Engineer: A phenylalanine sits on a loop of our target, a bacterial EVE domain-containing protein, with a nanobody gathered around it.

The target sequence is MKYWLIKFAPFRYSWEDCLRNGRFEIYSVRSPQARNNLNAMKSGDSVLFYHSQEGNCVMGKMKVIEEAHQDPTTTEERWVSVTFEPTESLQHSVSLNAIKANPNLANIGLVKQPRLSVMAITESEFNTIMIMAQTQKQNK

The starting nanobody is QLQLVESGGGLVQAGGSMRLSCAASGSIIGYAMGWHRQAPGKQRELVAAIRGEIIYYDDSVKGRFTISRDNTKNTVYLQMNSLKVEDTAVYYCARLMPYDPEMDYWGQGTQVTVSS

Predicted complex (target, then binder):
């Protein structure tokens, strides 16, 4: 099982939208690195849903329910989509500031690759964020 | 093919007001729409966005700018009040993609010049 984080500007697509819809198909990803990460996802992988631009916090988690397939917005085969299903809202959202302050998250792609929208994270990073969501509320 | 046409730009004195319009060639219902601006020598920046009831403003314009839309006219508006010289830029209307901002659809832009 692998672990991922995906950024969502909430005015583009929010965690509340994802919960309401019960699923989300990502499309129009045109960064080669993000596309390669989508291609590496396997059914059942865990994915953190992160609000960017406004709020700047992890909101919940999803699972991969449909692996990489043709992006419906293009005929070019090199671009792909993946489908996700929301599984859990975090009890306490985990802010970017709290992530930056945690030494166990020093190398997380969210901090080290701020322009990457679809990224791999380690199991340790995923578990650290999930613990932060259950045990501590950061006022920032 | 989607067409976005901005209008309403021009010259205005500092402290003044101006309303920008963006007419879309098709329905805007269900899409996130936004206004970006690019000042001379600066990168293009998102100023405001609207999708349904969700509205975003950059901190530099909160309280001064209001984004709105008229779905029956497929038009997005940006009401700009209390304009400052630093608001001088080319303003672009865009249809915002769910993910990759590099894939946003852009209009041609309209110049806004704020004189002191």

How do they meet?

Analyst: Numbering sequentially along each chain, that is target F11, contacted by binder L46, A49, I54, Y56 and L96. Beside it, target R12 meets the binder's CDR3 loop. Every structure and outcome here is predicted by a model, with no binding measurements behind it.

Engineer: What does Y99F do in CDR3?

Analyst: The modelled interface improves, and F99 is carried forward. The tyrosine lies against target I6, F8, F24 and I26, while phenylalanine keeps F8 and I26. This hydrophobic patch probably suits a ring with no hydroxyl to bury.

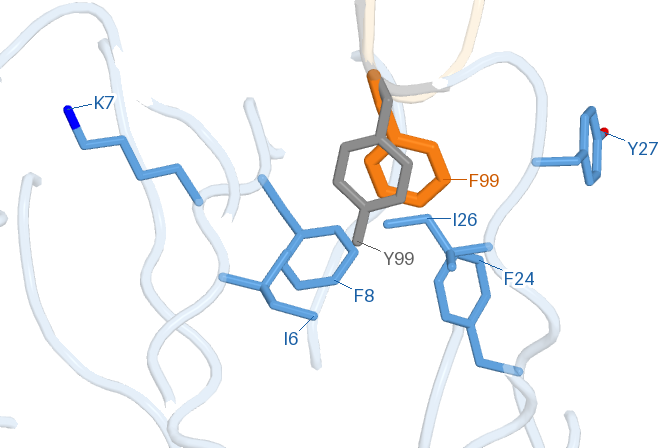
Y99F near target F8, F24 and I26, with the old side chain gray, the new one orange and target residues blue. These views use one predicted model apiece and draw its polar contacts as dashes; a bond that most other predictions lack is treated as absent in the text.

Engineer: And D104E, further along CDR3?

Analyst: It is expected to hurt. Binder D104 forms a salt bridge with target R12. Glutamate keeps the charge, so its extra length may be the problem, but the variant cannot be placed reliably enough to tell.

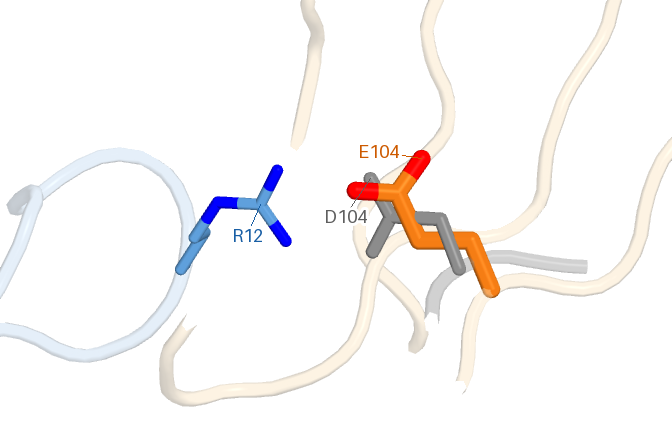
D104E laid onto the earlier design's pose, beside target R12.

Engineer: What about A32P in CDR1?

Analyst: The modelled interface deteriorates. Alanine only grazes target F11 and R12, whereas proline rests against R12, and binder P98 gains target Y13. Those added contacts don't explain the decline.

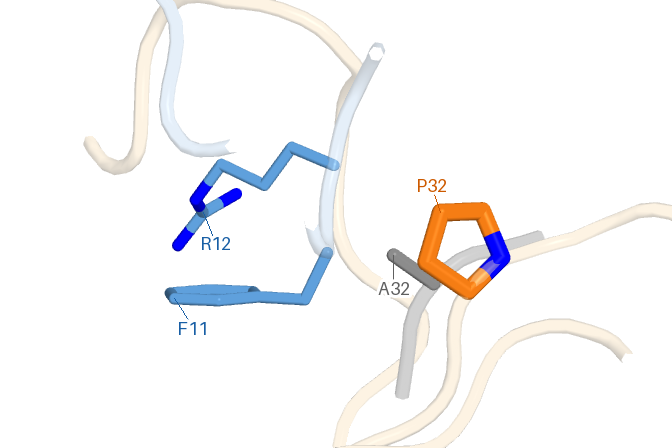
A32P beside target F11 and R12.

Engineer: How does L96N fare in CDR3?

Analyst: It is expected to hurt badly. Leucine nestles against target F11 and R12, and with asparagine the binding arrangement becomes uncertain. A polar amide is presumably a poor replacement for that nonpolar surface.

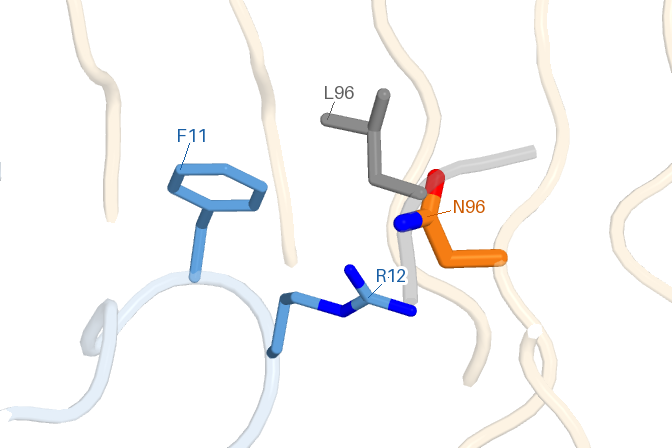
L96N near target F11 and R12.

Engineer: And M97E, next door?

Analyst: The modelled interface improves greatly, so E97 joins F99 in the best design so far. Methionine and glutamate both make a backbone hydrogen bond to target R12. Elsewhere, binder F99 gains target Y13 and Y27, and binder Y56 picks up target E54, while binder R51 loses its bond to R12's backbone. A negative charge may suit the surroundings of R12, though E97 shows no salt bridge.

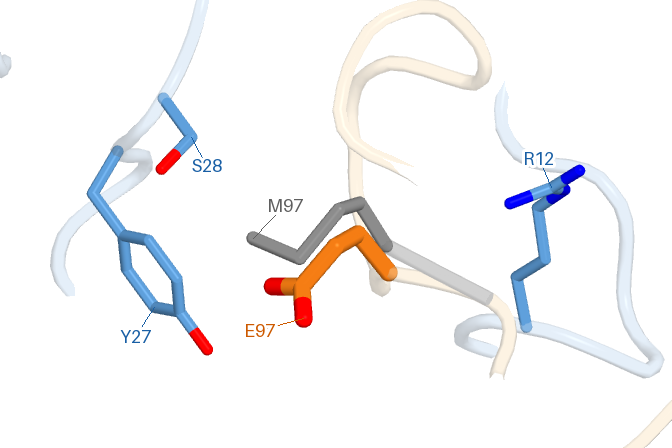
M97E with target R12, Y27 and S28.

Engineer: What happens with a larger ring, F99W?

Analyst: That is expected to hurt. Tryptophan keeps target F8, F24, I26 and Y27 but loses Y13, and binder P98 comes away from target Y27. The extra bulk may disturb how the loop sits.

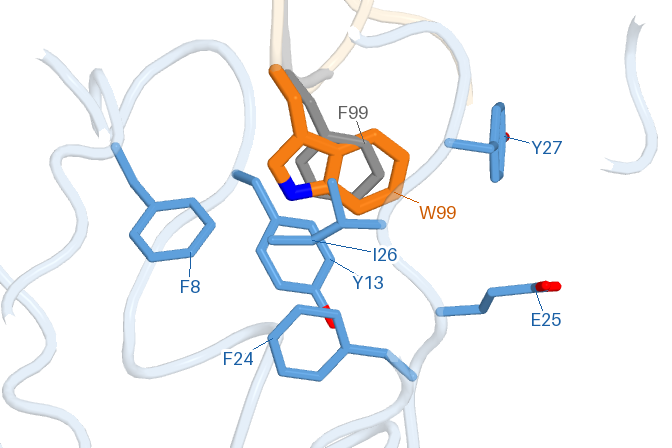
F99W among target F8, Y13, F24, I26 and Y27.

Engineer: And M103N, also in CDR3?

Analyst: The modelled interface deteriorates. Methionine lies along target S28 and R30, while asparagine finds no lasting partner. Binder D100 gains contact with S28, apparently too little to replace the long nonpolar side chain.

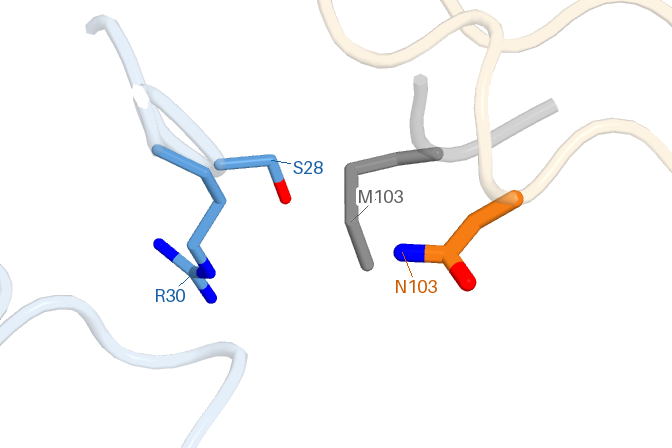
M103N beside target S28 and R30.

Engineer: What does Y56L do in CDR2?

Analyst: It makes the modelled interface deteriorate sharply. Tyrosine spans target F11 and E54, but leucine reaches only F11. Despite gains elsewhere, binder L46 and L96 both lose F11, and L96 also loses target R12. The ring may help seat the surrounding cluster.

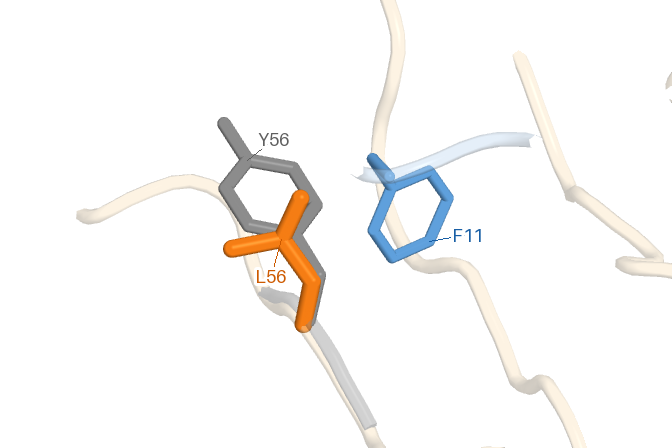
Y56L at target F11, with the old binder laid onto the new pose.

Engineer: Back in CDR3, what about M103D?

Analyst: This one is expected to hurt considerably. Aspartate hydrogen-bonds to target S28 but gives up methionine's packing against S28 and R30, and binder D100 loses its bond to R30's backbone. As with asparagine, a short polar group seems a poor trade.

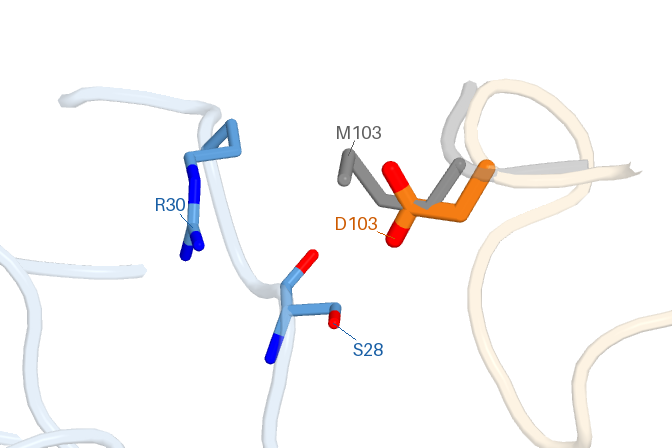
M103D beside target S28 and R30.

Engineer: And L96D, placing an acid near target R12?

Analyst: The modelled interface deteriorates severely. Leucine's contacts with target F11 and R12 give way to a complex with no dependable arrangement. Together with L96N, this suggests that hydrophobic packing matters more here than an opposite charge.

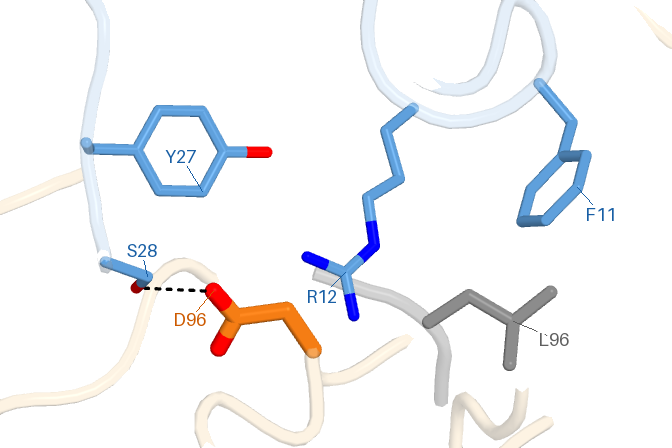
L96D with target F11, R12, Y27 and S28.

Engineer: How about Y56I?

Analyst: It is expected to hurt a great deal. The model cannot settle where this variant sits, so its contacts are unknown. Both aliphatic replacements fare poorly, plausibly because they lack tyrosine's aromatic face for target F11.

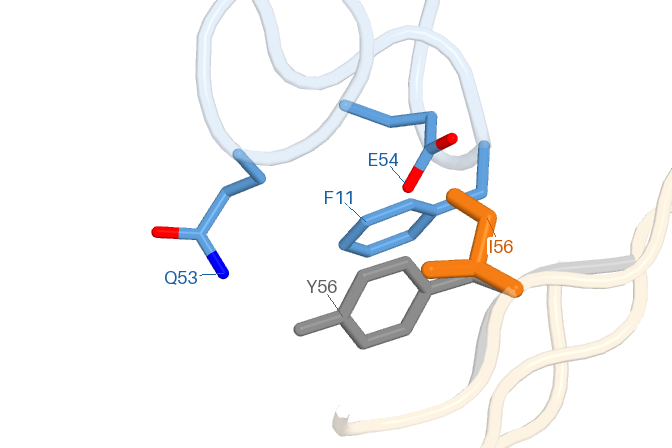
Y56I laid onto the earlier design's pose, near target F11, Q53 and E54.

Engineer: What comes of E97I?

Analyst: The modelled interface deteriorates markedly. The backbone bond to target R12 survives, and isoleucine adds contact with target Y27. However, binder F99 loses target Y13, F24 and Y27 while gaining I6, and binder P98 takes up Y13 and F24. Losing the charge or adding a branched side chain may shift CDR3 unfavorably.

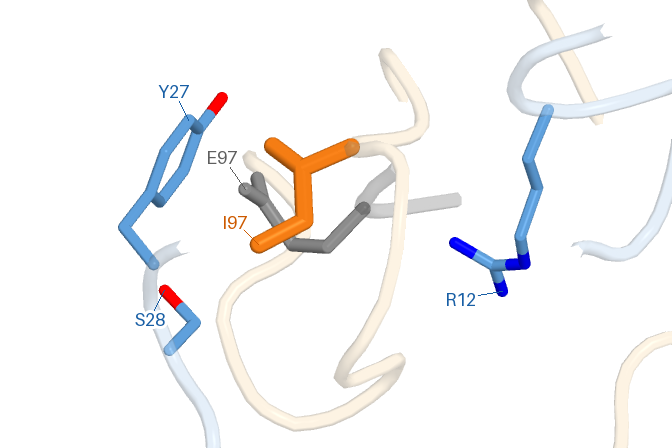
E97I with target R12, Y27 and S28.

Engineer: And R51H in CDR2?

Analyst: That substitution is expected to hurt substantially. Arginine hydrogen-bonds to the backbone of target P10 and F11 and forms a salt bridge with D17, on a target helix. Histidine touches F11 and D17 and hydrogen-bonds to D17. It is mostly uncharged, so the missing salt bridge is a likely cost.

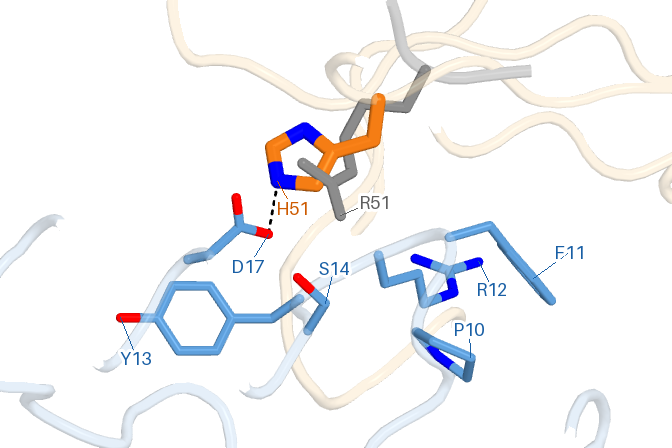
R51H near target P10, F11 and D17.

Engineer: What about P101K in CDR3?

Analyst: The modelled interface deteriorates steeply. Proline sits against target R12, whereas lysine only brushes R12 and Q53. The loop may lose useful rigidity, and a positive charge near arginine could add repulsion.

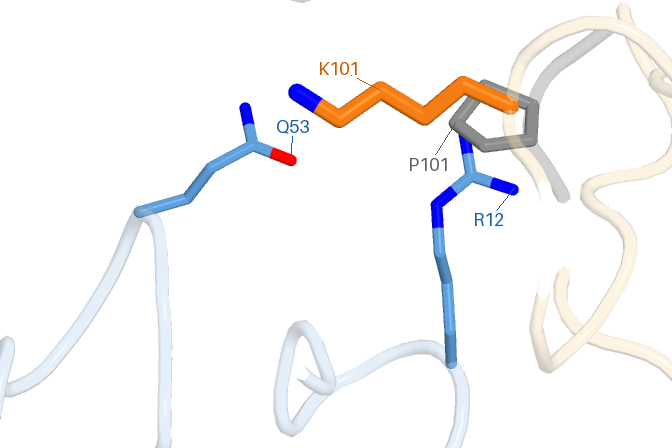
P101K beside target R12 and Q53.

Engineer: And R51K?

Analyst: It is expected to help, and K51 is kept. Lysine gives up arginine's hydrogen bonds to the target backbone, but retains the D17 salt bridge and lies against F11 and D17. Binder I54 gains target P10 and binder E97 hydrogen-bonds to target Y27, while some contacts go, including binder L96 with F11. Histidine brings those same shifts, which points to the retained charge as the difference.

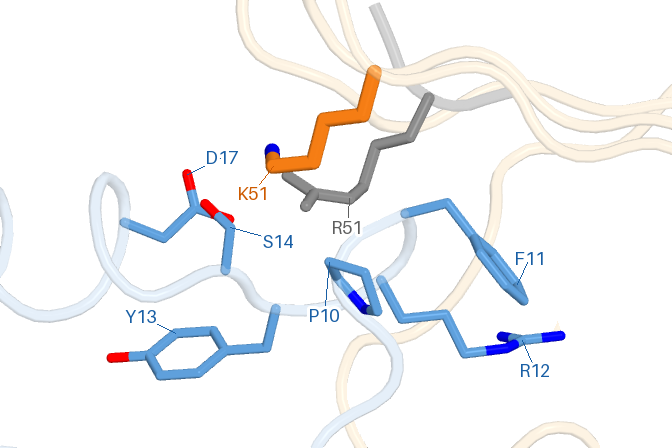
R51K near target P10, F11 and D17.

Engineer: Which design comes out best overall?

Analyst: The one carrying R51K/M97E/Y99F. Its modelled interface improves greatly over the start and is predicted with moderate confidence.

Its sequence is QLQLVESGGGLVQAGGSMRLSCAASGSIIGYAMGWHRQAPGKQRELVAAIKGEIIYYDDSVKGRFTISRDNTKNTVYLQMNSLKVEDTAVYYCARLEPFDPEMDYWGQGTQVTVSS

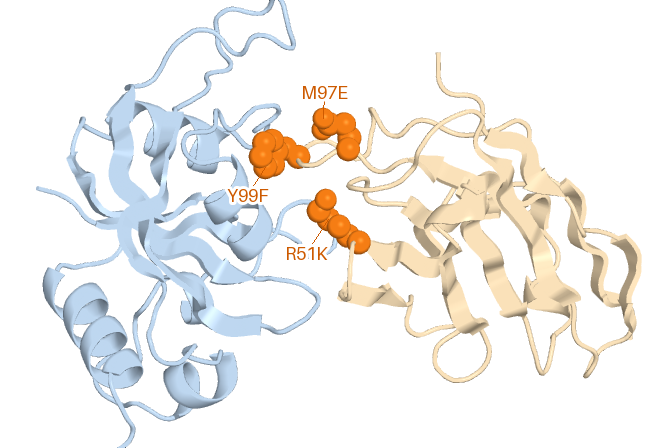
The whole final complex, with the target pale blue, the binder pale orange and the R51K/M97E/Y99F side chains as orange spheres.

Engineer: So what does this target want from a binder?

Analyst: The predictions favor a largely nonpolar cradle for target F11, built from binder L46, A49, I54 and an aromatic Y56, with lysine at binder position 51 pairing with target D17. Around target R12, they favor leucine at 96, glutamate at 97, proline at 101 and the short acid D104. Phenylalanine at 99 suits the patch of target F8, Y13, F24, I26 and Y27 better than tyrosine or tryptophan.

They argue against short polar residues at binder positions 96 and 103, aliphatic replacements at 56, isoleucine at 97, histidine at 51, lysine at 101 and proline at 32. Even with charge preserved, shape counts: R51K is expected to help and D104E to hurt.